# Side-chain edits in a minibinder against a CBS-domain signal transduction protein

The target is a signal transduction protein with CBS domains from Pseudomonadota. Its binding site is a largely helical surface, bordered by strands and loops, where nonpolar side chains lie among basic ones.

Target sequence: MSKPAVSELILHRSPIVMRDTATVLEACKIMQKHRIGAIIVVDEEKRPVGIFTGRDAVNRVLAKGLDGRRTLLSAVMTAKPDCVSPDWVTLDALRQMSDCGYRHLPVVKDGKIVGLVSRGDFRLMDQVRLDEETGYWERI

Starting binder, 64 residues: SEEERFEEILDEFAELLFRKFNVDEGDRETQYRNIRAFFRELFEDGGLDFLYDLIDFLNDDARY

Backbone model:
């Protein structure tokens, strides 16, 4: 029985990135257009410097009374997010997401963004197997 | 109408947000205006589904 790699989850998807100088509104338009829950944020040199999610738009922008039309991603993103490589086994990535409370993990190879995995990318059977190992999902 | 549904869902979103974050009564009018302006820009091309997605995010405790 083979253990699939993260590269298989991202095989036919191009990562969507935005500059840290983009606004929250611009990021949310992209998330809406592509039906994705997170944006990988890059600097001027296209290095990954952060992640911004729909939850961040709610919790860090709207709930704080900030104007999302003028708030920059650099001000409200999660800086230096944990990342995985394409060579990771998919269940290990899901395990890290469960253990650390991540819904999204950037996929990086050789300092470059090559993808983004989300909890919704995993098969139901993988999620059930992880729940049996941790017991975490049974309490929620 | 689409406009009436937008207003209804926006009001629901704002009430949930204000309650969850214990937003002071005196701040709510100003914050509502910002929220409305933001979603008006975002929603004009039929983005009601995104507003629903953000409501779901209110109930998710993931770090990112």

The starting binder lays three helices over the region around target L25, C28, V58 and L62, and its tail runs alongside target G101 to H104. All structures and binding effects here, however plausible, are computed rather than measured. Each round makes an edit to the template, the best design so far.

Round 1. If V23I is introduced, binding is predicted to weaken sharply. In the loop after helix 1, binder V23 only grazes target A63, whereas isoleucine rests against it. However, binder L17 loses A63, and binder F13 loses target V58 and L62. The extra bulk may displace helix 1, and the edit is dropped.

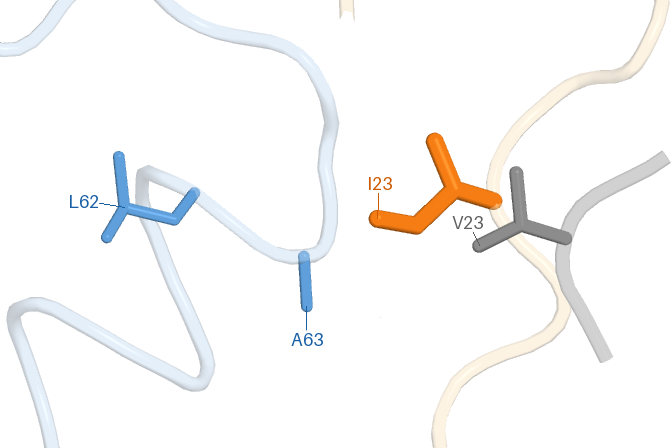
V23I beside target L62 and A63, with the old side chain in gray, the new one in orange and target residues in blue. Throughout, dashed lines are the polar contacts of just the one model drawn; some don't hold up in repeat predictions, and the text doesn't count them.

Round 2. Once L48F is in the sequence, predicted affinity is higher. Neither side chain at this helix 3 position keeps a contact with the target, but salt bridges appear from binder E41 to target K29 and from binder D49 to target R35. The ring may act indirectly, by adjusting how the binder's helices sit together. This variant becomes the template.

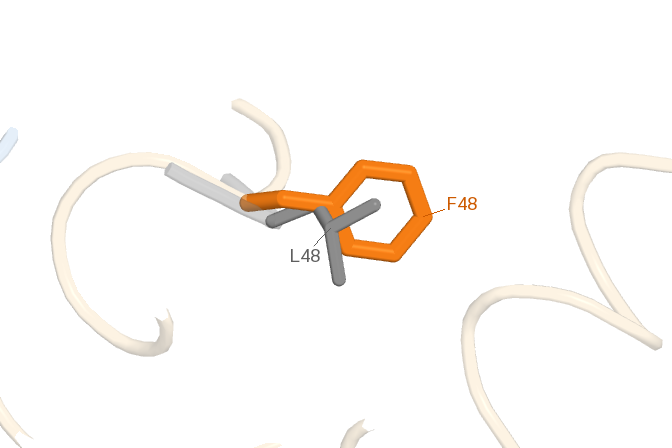
L48F, with no target residue near enough to be drawn.

Round 3. Applied to this template, L42Q is predicted to be highly detrimental to binding. Binder L42, in helix 2, lies against target L25, C28 and K29 and makes a backbone hydrogen bond to Q32. The glutamine variant cannot be placed reliably on the target, so its contacts are unknown. A polar amide probably suits this mostly nonpolar patch poorly, and leucine stays.

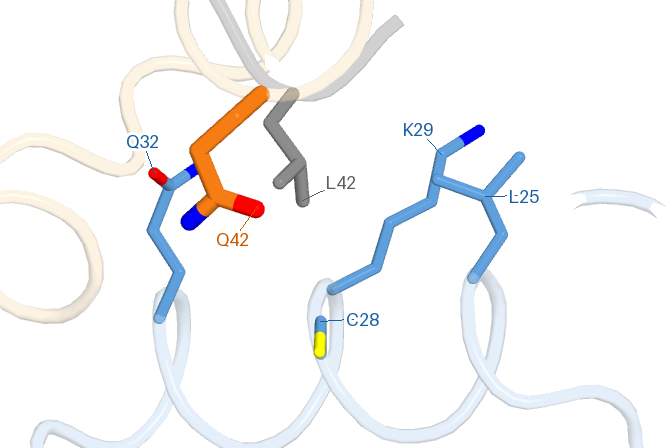
L42Q, with the variant laid onto the earlier design's pose, beside target L25, C28, K29 and Q32.

Round 4. The model suggests that L54I leaves affinity far lower than before. Binder L54, in helix 3, touches target G54 and V58. Isoleucine keeps only V58, which binder F13 loses, although binder D60 gains a backbone hydrogen bond to target R55. Since the two side chains are isomers, the likely problem is shape: isoleucine branches closer to the backbone. The edit is discarded.

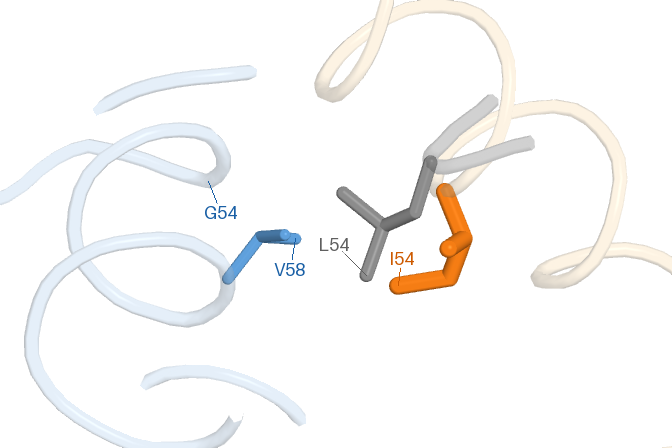
L54I with target G54 and V58.

Round 5. There is reason to expect that L17I makes binding much weaker. In helix 1, binder L17 spans target L62 and A63, while isoleucine reaches only L62. Binder F13 also leaves target V58 and L62, and binder D60 again gains its backbone bond to target R55. Branching near the backbone appears to unsettle helix 1 as well, and the template stands.

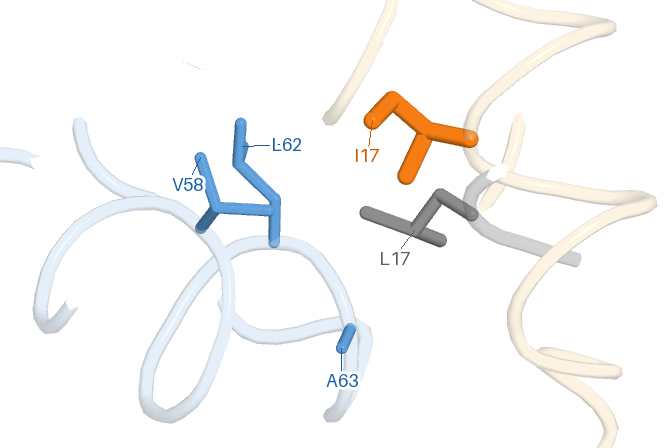
L17I with target V58, L62 and A63.

Round 6. For the F38N variant, we would expect binding to be far weaker than the template's. From helix 2, binder F38 nestles among target V24, L25, C28, L62 and G68, whereas asparagine merely brushes L62. The binder shifts: its F13 and L17 lose target L62, and its K20 comes near the like-charged target R55. The ring seems to anchor the pose and is retained.

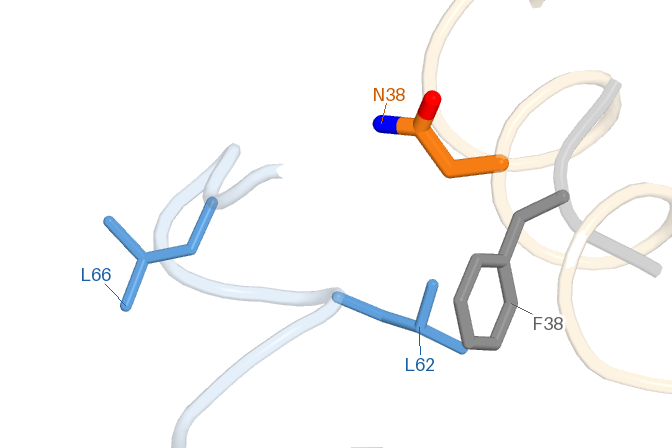
F38N, with the old binder laid onto the new pose, beside target L62 and L66.

Round 7. If G47Y is introduced, binding is expected to weaken. Glycine and tyrosine alike only skim target Q32 from this binder loop. The salt bridge from binder E41 to target K29 disappears, but that need not be the cause, as the loop may depend on backbone angles that favor glycine. The edit is not kept.

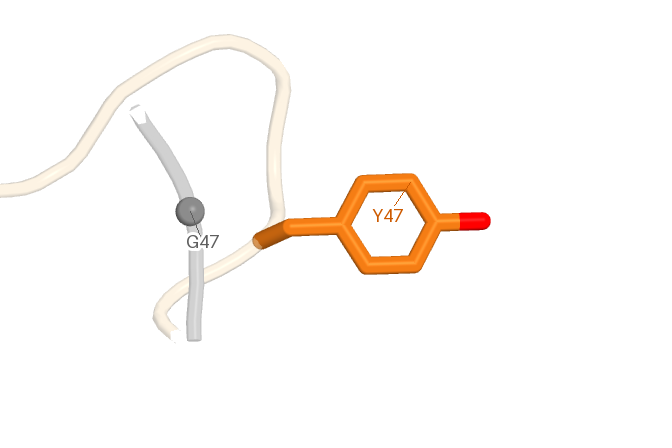
G47Y, with no target residue within drawing distance.

Round 8. With D24P in the sequence, computed affinity is higher. Neither residue holds a target contact from the loop after helix 1. Elsewhere, binder D45 gains a hydrogen bond to target Q32, while binder F39 and L54 lose target L62 and G54, respectively. These changes do not clearly explain the gain, though proline may stiffen the loop. D24P joins L48F in the template.

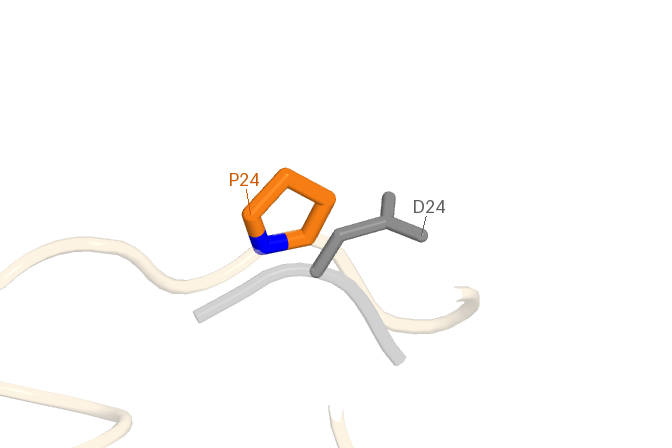
D24P, with no target residue close enough to show.

Round 9. Applied to the new template, D45E is predicted to be neutral for binding. Binder D45, in helix 2, leans on target K29 and hydrogen-bonds to Q32. The longer glutamate keeps the packing and trades the hydrogen bond for a salt bridge with K29, apparently an even exchange. Aspartate stays.

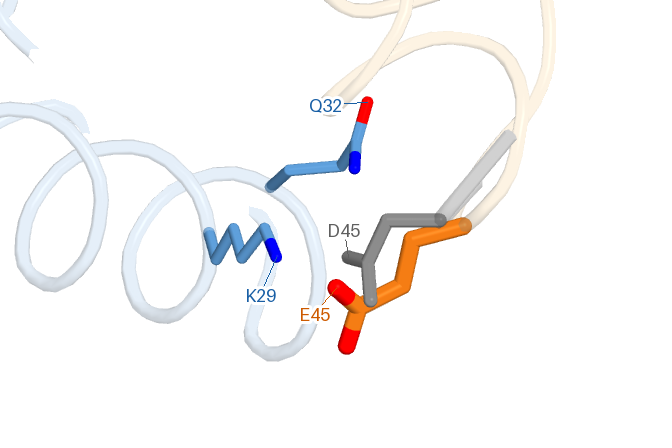
D45E with target K29 and Q32.

Round 10. The model suggests that D45T leaves affinity about where it was. Threonine still rests on target K29 but gives up the bond to Q32 without a replacement. Neither that bond nor a negative charge therefore seems necessary here. The template is unchanged.

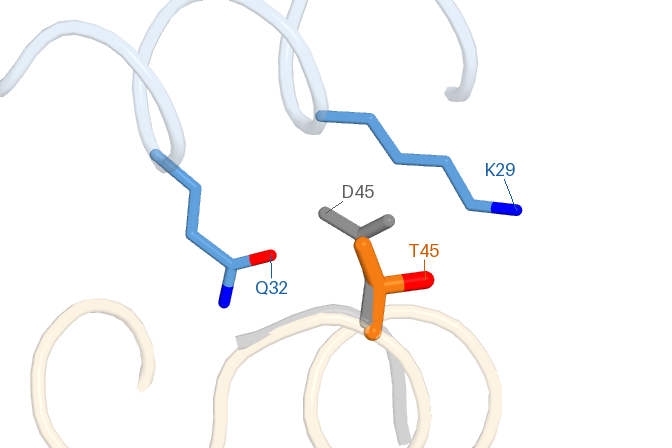
D45T with target K29 and Q32.

Round 11. There is reason to expect that F21Y makes binding neither stronger nor weaker. Either ring, on helix 1, lies against target N59 and A63, and the added hydroxyl finds no target partner. Binder Y64 loses its backbone hydrogen bond with target R103 at no evident cost. Phenylalanine is retained.

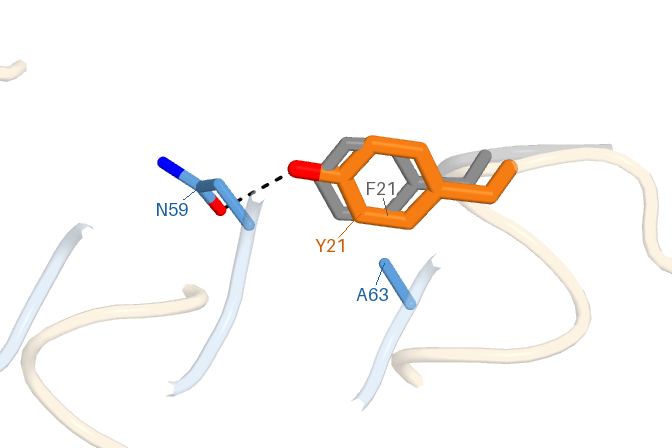
F21Y with target N59 and A63.

Round 12. For the A37E variant, we would expect much weaker binding than the template's. Binder A37, in helix 2, scarcely reaches target R69, while glutamate packs against it and forms a salt bridge. Binder D45 meanwhile loses target K29 and Q32. The contacts do not readily explain so large a drop, though an exposed salt bridge often adds little because water competes for both charges. The edit is dropped.

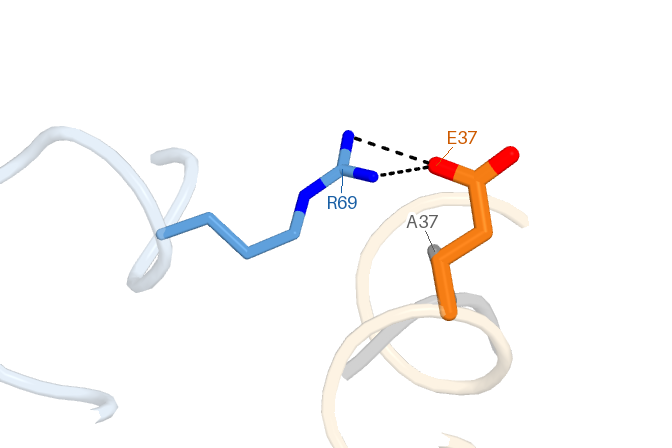
A37E with target R69.

Round 13. If F57M is introduced, binding is predicted to weaken. Binder F57, in helix 3, covers target G54, R55 and V58, and methionine misses V58. Binder F39 and L54 regain their earlier contacts, but binder D45, R63 and Y64 lose hydrogen bonds to target Q32, C100 and H104, respectively. A rigid ring may brace the nearby tail better than a flexible chain does, and F57 stays.

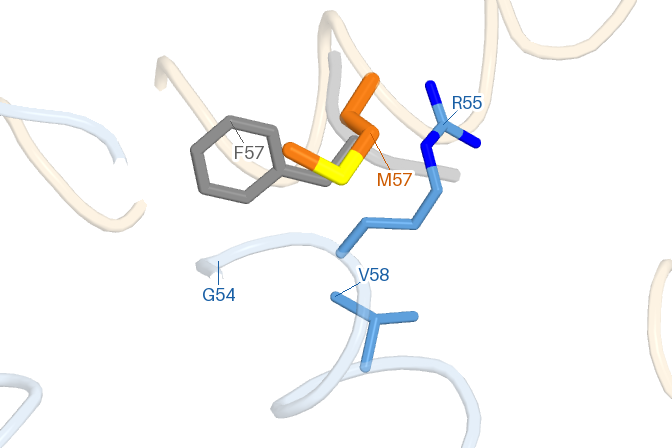
F57M with target G54, R55 and V58.

Round 14. Once E41L is in the sequence, predicted affinity is essentially unchanged. Binder E41, in helix 2, touches target L25 and pairs with the charge of K29. Leucine lies against target L25 and R69, and binder A62 gains contact with target R55. The added packing plausibly offsets the lost salt bridge. The edit is not carried forward.

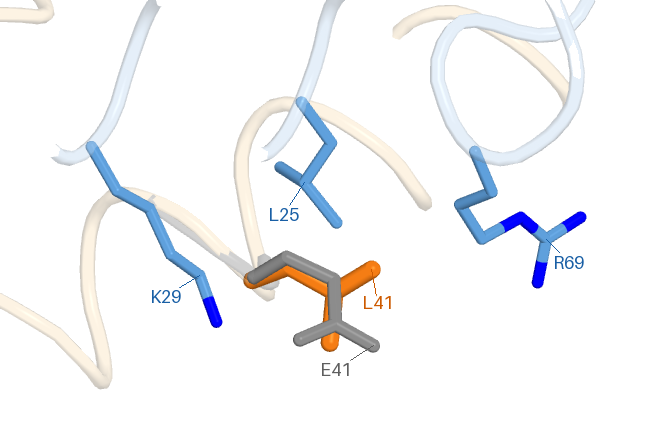
E41L with target L25, K29 and R69.

Round 15. Applied to this binder, F38Y is predicted to be severely detrimental to binding. Phenylalanine fills the pocket lined by target V24, L25, C28, L62 and G68, but the tyrosine variant has no dependable placement. Taken with F38N, this suggests that the pocket needs nonpolar bulk and cannot accommodate an added hydroxyl. The template keeps F38.

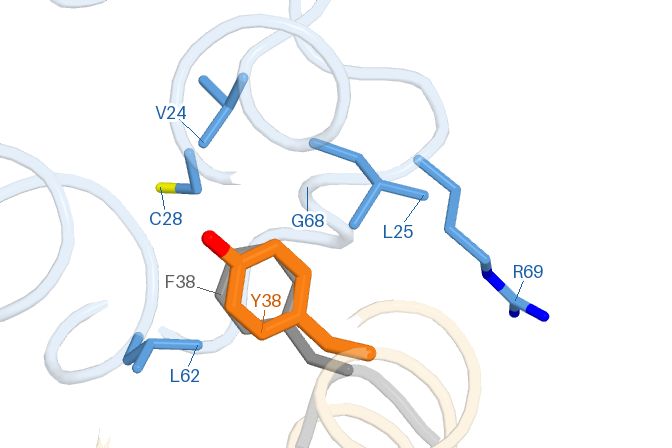
F38Y with target V24, L25, C28, L62, G68 and R69.

Round 16. The model suggests that Y64I leaves affinity roughly as it was. At the binder's C terminus, isoleucine gives up tyrosine's packing on target P81 and its hydrogen bonds to Y102 and the D82 backbone. It still touches target I51, T78 and Y102 and keeps the backbone pairing with R103 and H104, which seems sufficient. Tyrosine remains.

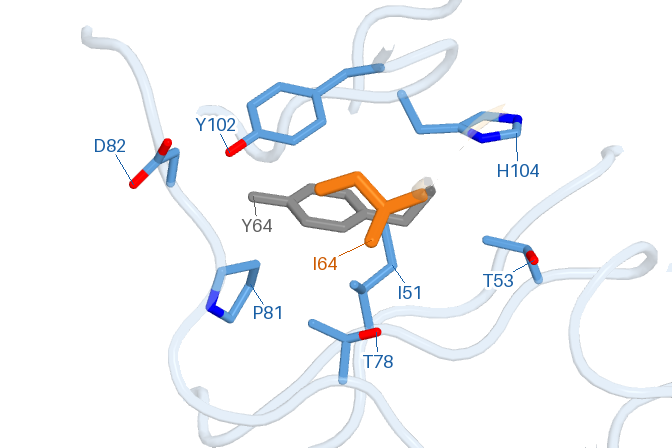
Y64I with target I51, T53, T78, P81, D82, Y102 and H104.

Round 17. There is reason to expect that D60V makes little difference to binding. In the tail, binder D60 rests on target R55 and forms salt bridges with R55 and R103. Valine packs against both arginines and makes a backbone hydrogen bond to R55, perhaps compensating for the lost charge pairing. The template stands.

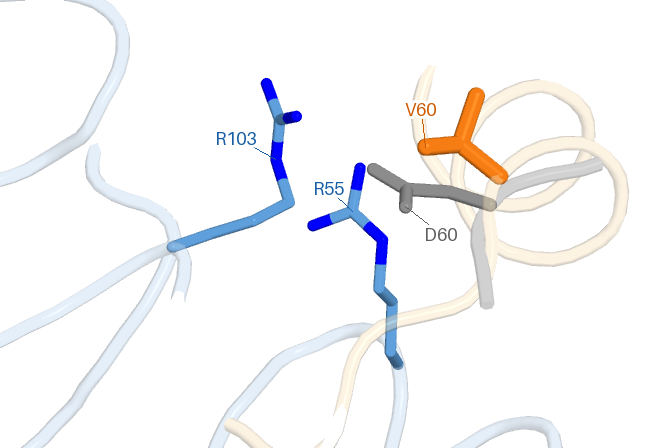
D60V with target R55 and R103.

Round 18. For the R63G variant, we would expect weaker binding than the template's. Binder R63 lies against target Y102 and hydrogen-bonds to the backbone of C100 and G101. Glycine makes only glancing contact with target R55, and binder D60 stops packing there, although binder F39 and L54 recover their earlier contacts. Removing the side chain probably loosens the tail, and the edit is discarded.

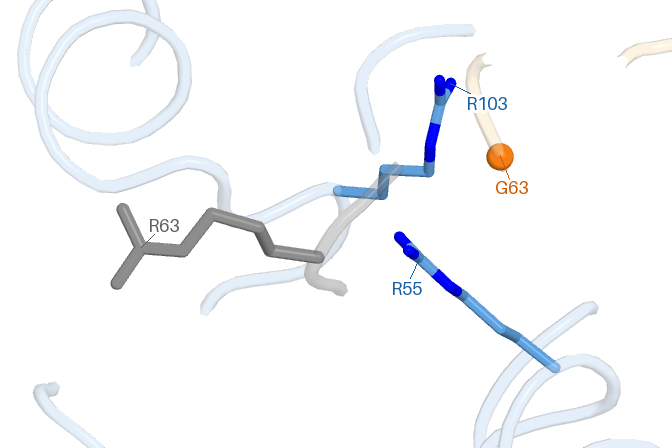
R63G, with the old binder laid onto the new pose, beside target R55 and R103.

The best design overall is L48F+D24P, which has a confidently modelled interface and is predicted to bind far better than the start.

Final sequence: SEEERFEEILDEFAELLFRKFNVPEGDRETQYRNIRAFFRELFEDGGFDFLYDLIDFLNDDARY

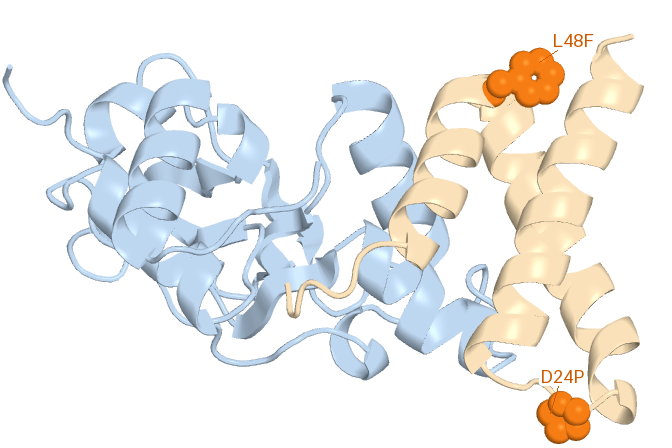
The final complex, with the target in pale blue, the binder in pale orange and the side chains changed by L48F+D24P as orange spheres.

The predictions favor a closely fitted nonpolar core: phenylalanine at binder position 38, leucine at 17, 42 and 54, and phenylalanine at 57, together covering target L25, C28, V58 and L62. They also favor a tail paired with the target backbone, with arginine at binder position 63 and either tyrosine or isoleucine at 64. The predicted gains come from binder F48 and P24, which presumably act through the binder's own structure. Binder positions 21, 41, 45 and 60 tolerate the alternatives tried, and an added salt bridge is no assurance of improvement. In the binder, the predictions argue against polar groups at 38 or 42, isoleucine at 17, 23 or 54, glutamate at 37, tyrosine at 47, methionine at 57 and glycine at 63.